# Fitting a helical minibinder to an arginine-rich surface

How does a small protein grip a surface where long, positively charged side chains are interspersed with small nonpolar patches? That is the problem posed by this site on an HK97 gp10 family phage protein from Hyphomicrobiales.

Target sequence: MSHLKALKLTSAVPFRASVDPVQRSREKMIAALSEQKQMAEAKIAGQAFTPTHIVRKKNAEGVRVEVEAPKRVRQGWFIDGNGKVFFAIRYAGKAIEFAKDKNAIEAGELSALPKIIDTLIEAVRAGELDAQLTAAAVERGKMLRRAG

Starting minibinder, 75 residues: GEAEELLEEFRREFERLQRQAQPYMDLYEYASRPEGSGLSEAERRRLRLLAIELLEDAGQRFDNLDIDMEAAAEQ

The predicted pose of the binder on its target:
């Protein structure tokens, strides 16, 4: 077969954007936390928070195309009856328990949120929440599993 | 009407997510057994991690549907 000899034959591997599943889970959580930080910073500054994402929609011809659309982001922080601010976050559609029976972090005031979120991002990078991320995914899977 | 079509689309996507979640949970449970699989612990761990990733994607898609449903209800 002489035609192949005219080619530069080599061994190559396609670029992969993701690494192992554990690292991908951490990156997803960090992205969600970063979004919350941006929302909190905008609120503190009195500025609008108007994120977007790419969605696929059918055009007039029935062909799916990608368009930029507003992204709805659930606010993670909340305020109790005493006016105290708390931060909570969801992963895989489930609220995270940071520790047994601890679903929230006391922030006190809105201005404390960016530092709290930065601390959470570092905890995620260090793997301190890996078990909680796994538990959220499995618990959601149990709820989505067909009954019967 | 348009509202009924949106609800039906939500039901179809939810059912699709339920059908996807079943085999992912089966894989997770299979890989979680300490015996009977014929696989090493390293292989079982890899399968558990794969199943978890698939469940994370399904859970996030469900949360996105829930968010969209809340937005539709506000109208």
């Amino acid at each position: 077969m002489s035609h192949l000899k005219a080619l530069k034959l080599t061994s190559a591997v396609p670029f992969r954007a993701s690494v192992d599943p554990v690292q991908r889970s951490r990156e997803k959580m960090i992205a969600a936390l970063s979004e919350q930080k941006q929302m909190a910073e905008a609120k503190i500054a009195g500025q609008a928070f108007t994120p977007t994402h790419i969605v696929r929609k059918k055009n007039a011809e029935g062909v799916r195309v990608e368009v930029e659309a507003p992204k709805r982001v659930r606010q993670g922080w909340f305020i109790d009856g005493n006016g105290k601010v708390f931060f909570a976050i969801r992963y895989a559609g489930k609220a995270i328990e940071f520790a047994k029976d601890k679903n929230a972090i006391e922030a006190g005031e809105l201005s404390a949120l960016p530092k709290i979120i930065d601390t959470l991002i570092e905890a995620v990078r260090a793997g301190e929440l890996d078990a909680q991320l796994t538990a959220a995914a499995v618990e959601r899977g149990k709820m989505l599993r067909r009954a019967g | 009407g348009e509202a009924e079509e949106l609800l039906e689309e939500f039901r179809r996507e939810f059912e699709r997510l339920q059908r996807q979640a079943q085999p992912y949970m089966d894989l997770y449970e299979y890989a979680s057994r300490p015996e009977g699989s014929g696989l090493s612990e390293a292989e079982r761990r890899r399968l558990r991690l794969l199943a978890i990733e698939l469940l994370e994607d399904a859970g996030q898609r469900f949360d996105n549907l829930d968010i969209d449903m809340e937005a539709a209800a506000e109208q």

All structures and binding outcomes here come from computation, not measurement. Each round edits the incumbent, the best binder so far.

## The two contact helices

Q: Round 1 makes M25Y/Y28E/I52V. Binder Met25 lies against target Gly141, Lys142 and Arg145, while the old tyrosine meets target Val138 and the isoleucine target Thr134. What happens?

A: Computed binding goes down. The binder shifts: its Tyr25 keeps only target Arg145, its Glu28 has no steady partner, and its Val52 moves to target Ala137 and Val138. Lost packing along the first helix may be responsible.

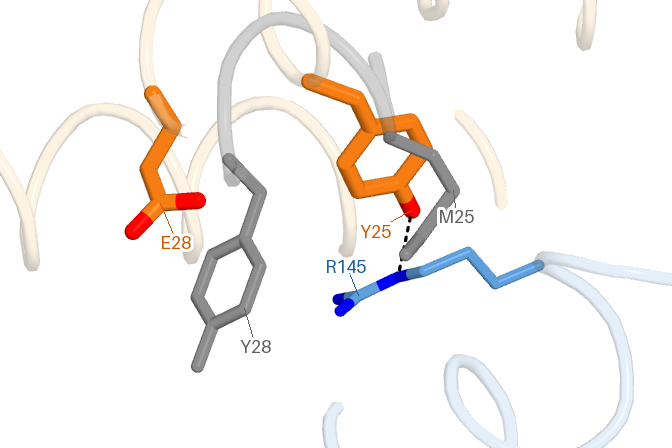
M25Y/Y28E near target Arg145, with the old binder overlaid on the new pose, old side chains gray, new ones orange and target residues blue. The close-ups each come from a single predicted structure, whose polar contacts are dashed; only those that persist from model to model count as bonds in the text.

Q: Binder Ala21 touches target Leu144, and binder Asp63 forms salt bridges with target Arg74 and Arg90. How does A21Q/D63T fare in round 2?

A: The predicted effect is strongly negative, and no reliable pose emerges. Neutral threonine cannot replace those salt bridges, though the larger glutamine may also interfere.

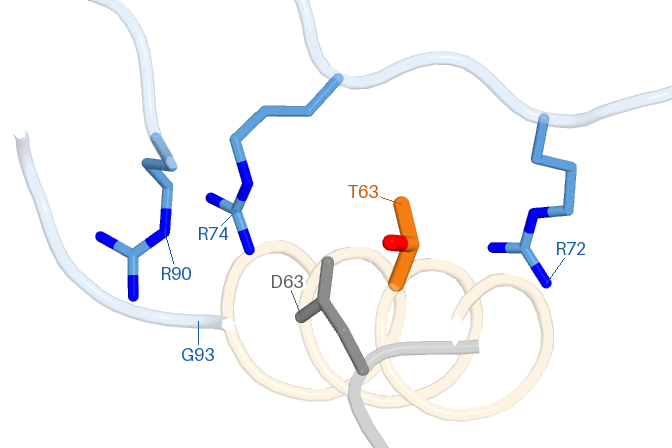
D63T with target Arg72, Arg74, Arg90 and Gly93.

Q: Round 3 tries I52S/E53D/E56D. The isoleucine touches target Thr134, binder Glu53 pairs with target Arg24, and binder Glu56 hydrogen-bonds to target Ser25 and Tyr91. What do smaller side chains do?

A: They are predicted to destabilize the complex severely, leaving its arrangement uncertain. Shrinking all three may sacrifice too much reach.

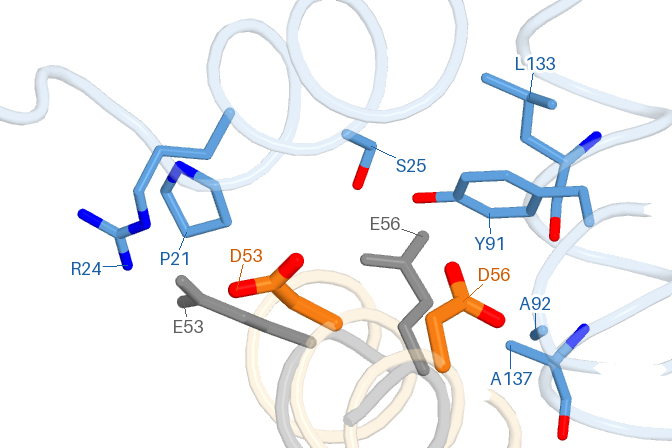
E53D/E56D on the earlier pose, near target Arg24, Ser25 and Tyr91.

Q: Binder Gln18 and Phe62 both meet target Leu144, while binder Leu49 covers target Pro21 and Val22. What follows from Q18Y/L49W/F62L in round 4?

A: Computed binding falls. The tyrosine hydrogen-bonds to the target's C-terminal backbone and the tryptophan keeps leucine's partners, but binder Phe14 leaves target Leu144 and binder Leu62 misses target Arg140. These mixed changes offer no clear explanation.

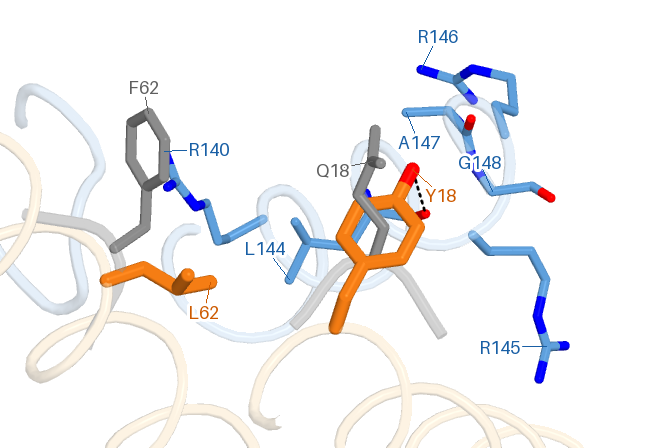
Q18Y/F62L with target Arg140, Leu144, Ala147 and Gly148.

## The middle of the second helix

Q: Round 5 brings I52E/E53D/D66A. The old isoleucine rests on target Thr134, and the old acids pair with target Arg24 and Arg74 respectively. Which way does the prediction move?

A: Computed binding goes up sharply, making this the incumbent. Binder Glu52 hydrogen-bonds to target Thr134, binder Asp53 bridges both target Arg24 and Lys28, and the alanine only grazes target Arg74. The new polar contacts plausibly outweigh the lost salt bridge, though no edit is isolated.

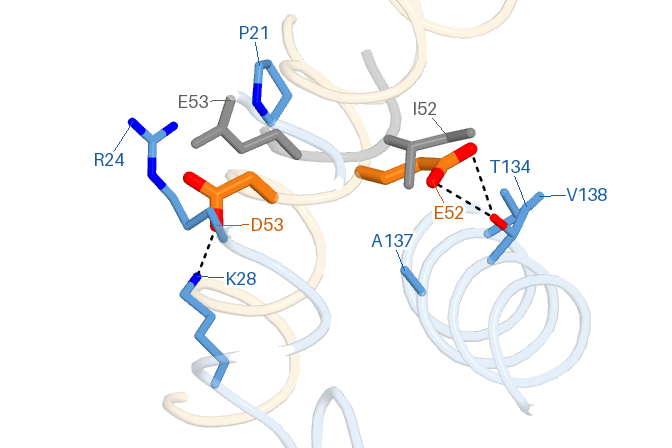
I52E/E53D with target Arg24, Lys28 and Thr134.

Q: Binder Leu49 covers target Pro21 and Val22, binder Glu52 holds target Thr134, and binder Leu55 sits against target Ala137 and Gly141. What does L49F/E52D/L55I do in round 6?

A: It is predicted to be very damaging. The binder shifts, taking phenylalanine to target Ala17 and Arg24 and aspartate to target Arg24 and Lys28, while isoleucine hardly makes contact. Shape seems to matter even when chemistry is conserved.

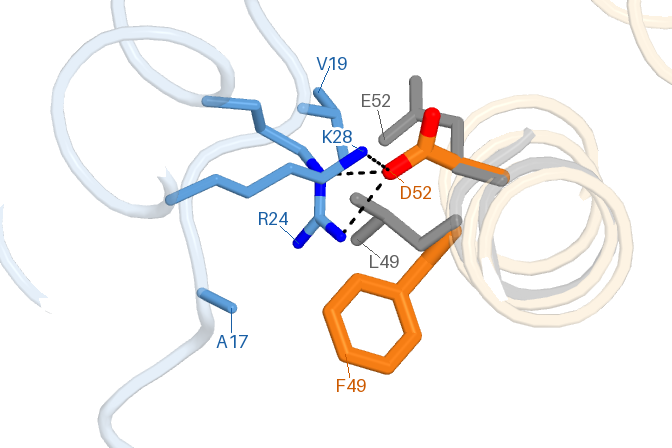
L49F/E52D near target Ala17, Arg24 and Lys28, with the old binder overlaid on the new pose.

Q: Round 7 makes Q22L/L50A/L55M. The glutamine touches target Arg145, binder Leu50 brushes target Pro21, and binder Leu55 meets target Ala137 and Gly141. What results?

A: Computed binding drops steeply, with no dependable pose. Flexible methionine may fit those small residues less well, but the other edits could contribute.

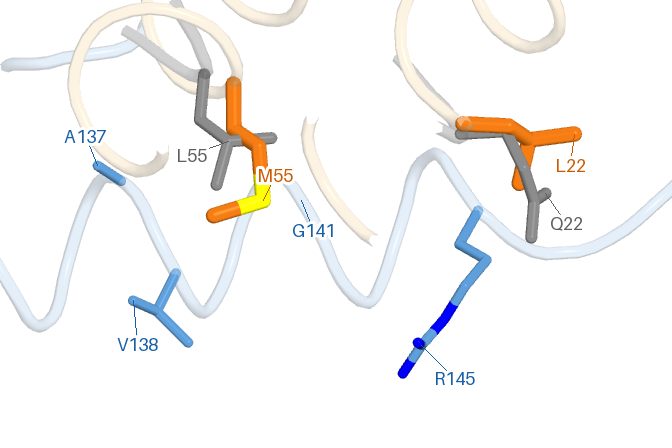
Q22L/L55M on the earlier pose, near target Ala137, Gly141 and Arg145.

Q: Binder Asp57 grazes target Lys28, and binder Phe62 leans on target Met143 and Leu144. How about D57E/F62Q in round 8?

A: The pair is predicted to destabilize the complex greatly, and placement is unresolved. Polar glutamine probably suits that greasy patch poorly.

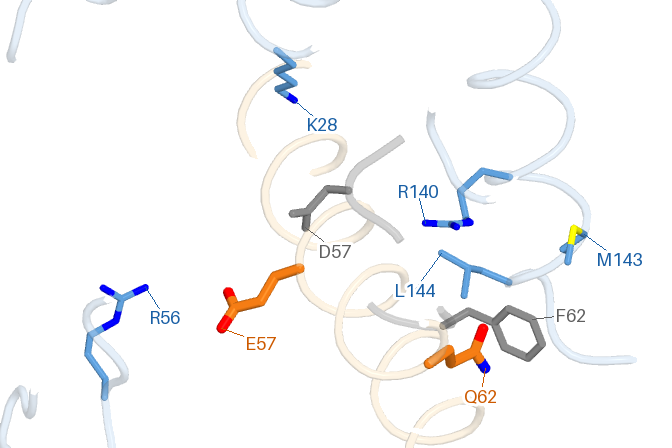
D57E/F62Q with target Lys28, Met143 and Leu144.

## Charged loops and nonpolar patches

Q: Round 9 tries Q18I/D63Y/D68E. The glutamine touches target Leu144, binder Asp63 pairs with target Arg74 and Arg90, and binder Asp68 with target Arg72. What is the effect?

A: The predicted effect is heavily negative, without a trustworthy pose. As in round 2, removing an acid held by two arginines is a likely cause.

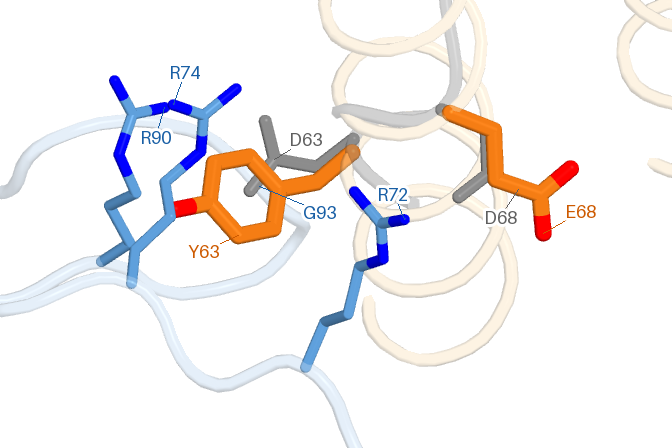
D63Y/D68E on the earlier pose, near target Arg72, Arg74 and Arg90.

Q: In round 10, L49W/E52H/F62I replaces the binder's partners for target Pro21 and Val22, Thr134, and Met143 and Leu144, respectively. Does anything change?

A: The set is predicted to be tolerated, with about equal standing, so the incumbent stays. Tryptophan adds target Ser25 and Asp130, histidine hydrogen-bonds to target Tyr91 and Thr134, and isoleucine keeps target Leu144. Each apparently preserves its predecessor's main role.

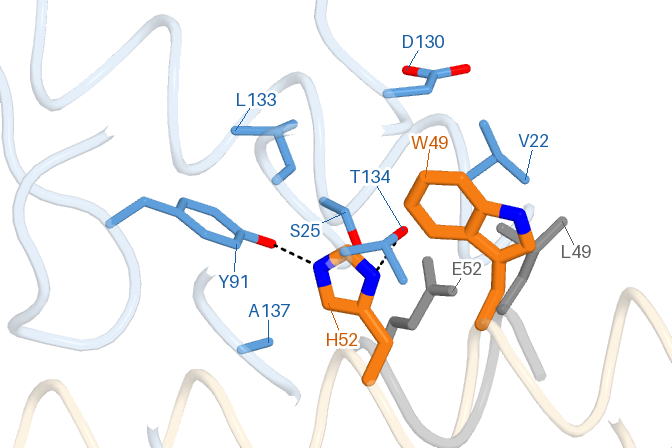
L49W/E52H near target Val22, Tyr91 and Thr134, with the old binder overlaid on the new pose.

Q: Binder Glu15 has no steady partner, binder Leu49 covers target Pro21 and Val22, and binder Glu70 pairs with target Arg74. What comes of E15N/L49I/E70D in round 11?

A: Computed binding goes far down, and no clear pose remains. Altered branching or a shorter acid could matter, but the contacts cannot settle it.

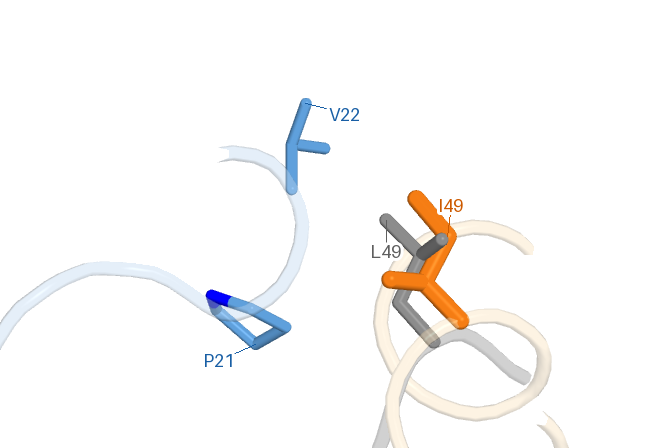
L49I on the earlier pose, near target Pro21 and Val22.

Q: Round 12 makes E29H/E56K, replacing acids paired with target Arg145 and Lys28 respectively. How does the complex respond?

A: The edits are predicted to destabilize it badly, leaving no convincing arrangement. Both salt bridges lose their acid, and the new lysine may repel target Lys28.

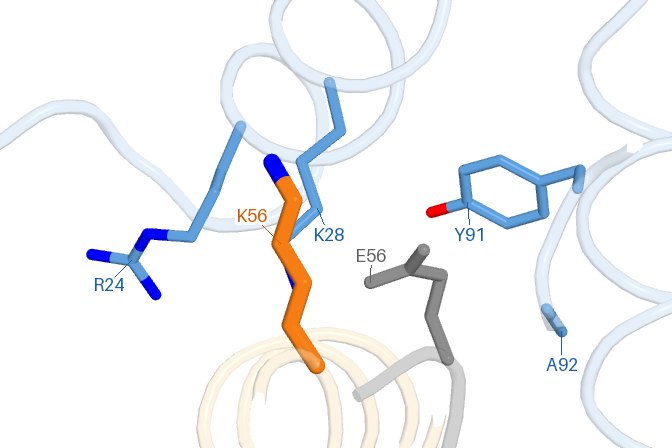
E56K on the earlier pose, near target Arg24, Lys28 and Tyr91.

Q: Binder Glu15 lacks a steady contact, binder Leu55 meets target Ala137 and Gly141, and binder Ala71 skims target Arg72. What about E15K/L55W/A71K in round 13?

A: This is predicted to be highly damaging, and the pose is uncertain. Tryptophan may crowd the target helix, while the lysines add positive charge against a basic surface.

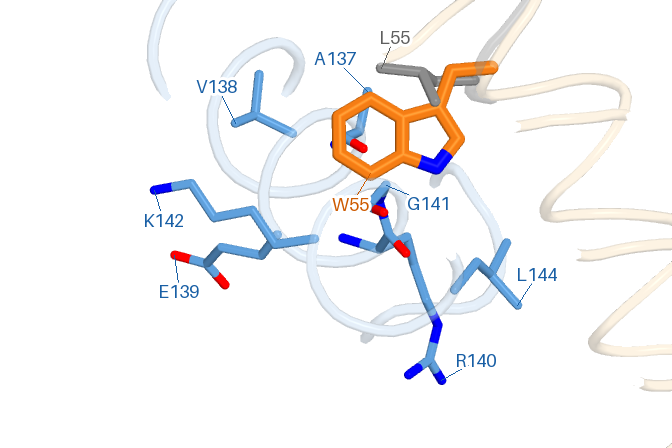
L55W on the earlier pose, near target Ala137 and Gly141.

Q: Round 14 tries Q22E/F62V. The glutamine rests on target Arg145, the phenylalanine on target Met143 and Leu144. Where does that lead?

A: The pair is predicted to be advantageous and becomes the incumbent. Glutamate only brushes target Arg145 and Arg146, valine keeps target Leu144, and binder Phe14 regains that leucine. Better packing or longer-range charge attraction could explain the gain.

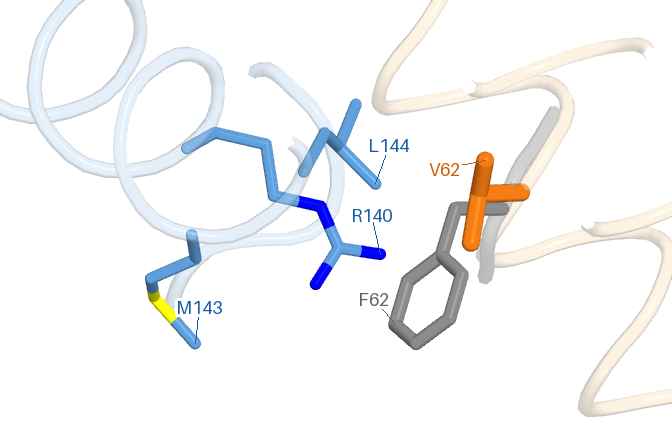
F62V with target Arg140, Met143 and Leu144.

## The rim and the acidic face

Q: Binder Leu50 and Ala66 lightly touch target Pro21 and Arg74 respectively, and binder Glu70 pairs with that arginine. How does L50F/A66I/E70Q fare in round 15?

A: Computed binding goes down. Phenylalanine reaches target Arg16, but the other new residues find no steady partner, and binder Ile67 and Ala71 leave target Arg72. Losing the salt bridge may loosen this end.

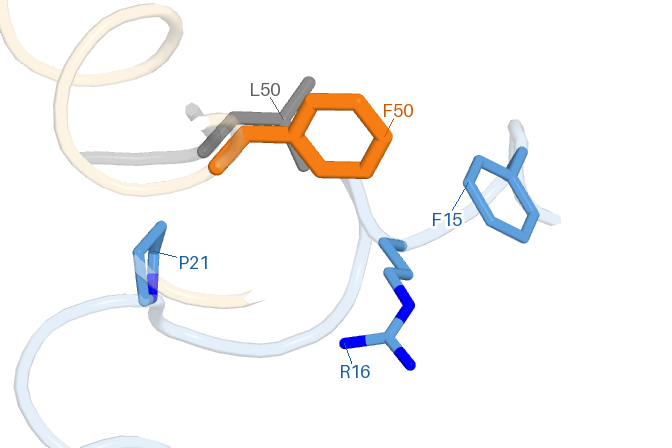
L50F with target Phe15, Arg16 and Pro21.

Q: Round 16 makes D26E/E52R. The old aspartate pairs with target Arg145, and the old glutamate hydrogen-bonds to target Thr134. What happens?

A: The predicted effect is strongly negative. Arginine hydrogen-bonds to target Ser25, Thr134 and the Pro21 backbone, but binder Glu26 scarcely meets target Arg145. Added positive charge may cost more than the hydrogen bonds return.

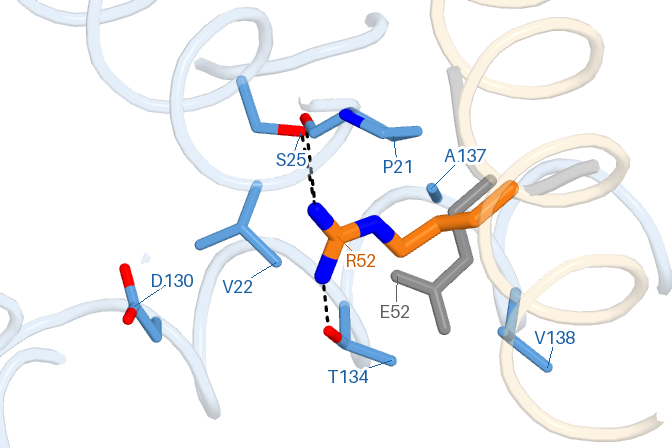
E52R with target Pro21, Ser25 and Thr134.

Q: Binder Asp26 and Glu56 pair with target Arg145 and Lys28 respectively, and binder Ala71 touches target Arg72. What does D26V/E56R/A71P do in round 17?

A: Computed binding plunges, with no reliable placement. Charge reversal at binder position 56 is again suspect, though valine removes another acid and proline can disrupt a helix.

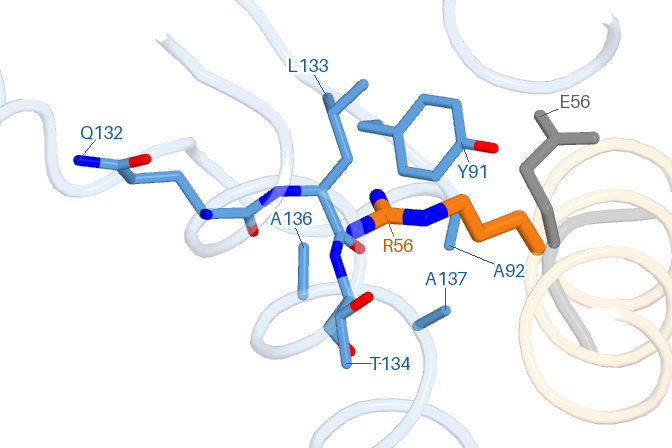
E56R on the earlier pose, near target Tyr91, Ala92 and Leu133.

Q: Round 18 tries E22R/L50K. The glutamate just reaches target Arg145 and Arg146, and the leucine grazes target Pro21. Do these positions matter?

A: Together the edits are predicted to be severely damaging, and no pose is well defined. Repulsion from the basic target probably needs no close contact.

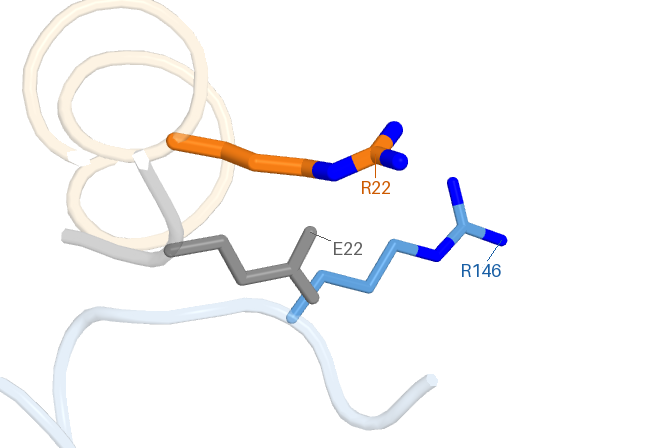
E22R with target Arg146.

Q: Binder Tyr28 lies on target Val138, while binder Asp68 and Glu70 pair with target Arg72 and Arg74 respectively. What follows from Y28I/D68E/E70W in round 19?

A: The set is predicted to destabilize the complex greatly, leaving its geometry unresolved. Tryptophan cannot form the salt bridge, and losing tyrosine's packing may add to the cost.

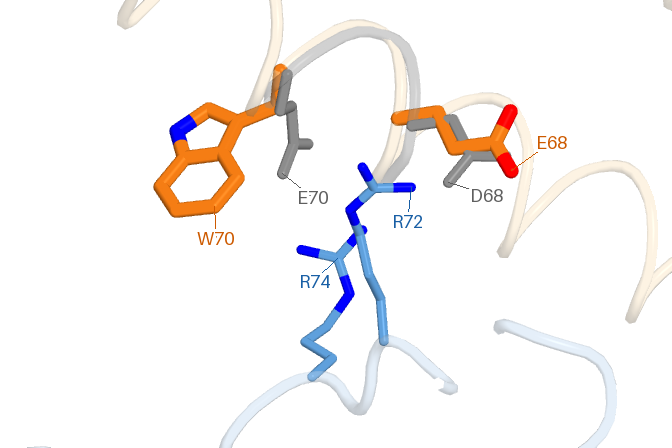
D68E/E70W on the earlier pose, near target Arg72 and Arg74.

## The whole interface

The best design comes from round 14 and carries Q22E/I52E/E53D/F62V/D66A. Its computed binding is far above the start's, and its interface is confidently predicted.

Final sequence: GEAEELLEEFRREFERLQRQAEPYMDLYEYASRPEGSGLSEAERRRLRLLAEDLLEDAGQRVDNLAIDMEAAAEQ

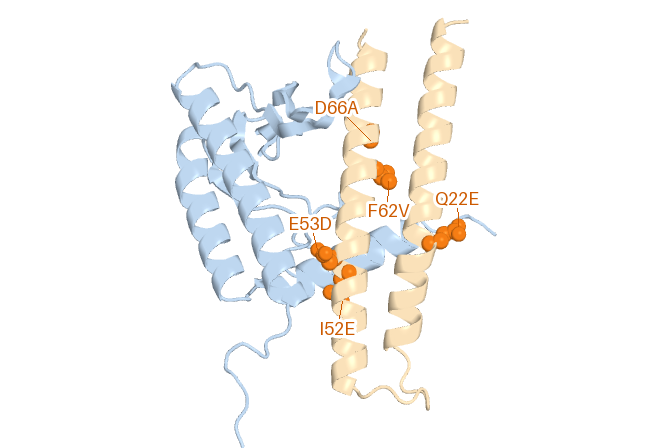
The final complex, with the target pale blue, the binder pale orange and side chains changed from the start as orange spheres.

The predictions favor an acidic binder. Its Asp26 and Glu29 pair with target Arg145, its Asp53 and Glu56 serve the target's Arg24 and Lys28 patch, and its Asp63, Asp68 and Glu70 engage the target's loop arginines. At binder position 52, they favor a hydrogen-bond partner for target Thr134, either glutamate or possibly histidine.

They also favor well-fitted packing: binder Met25, Tyr28 and Leu55 along the target's C-terminal helix, binder Leu49 on target Pro21 and Val22, and binder Phe14 and Val62 on target Leu144.

They argue against adding lysine or arginine, removing the acids at binder positions 56, 63 or 70, reshaping binder Leu55, or making position 62 polar. Because every round combines edits, these single-position preferences remain inferences.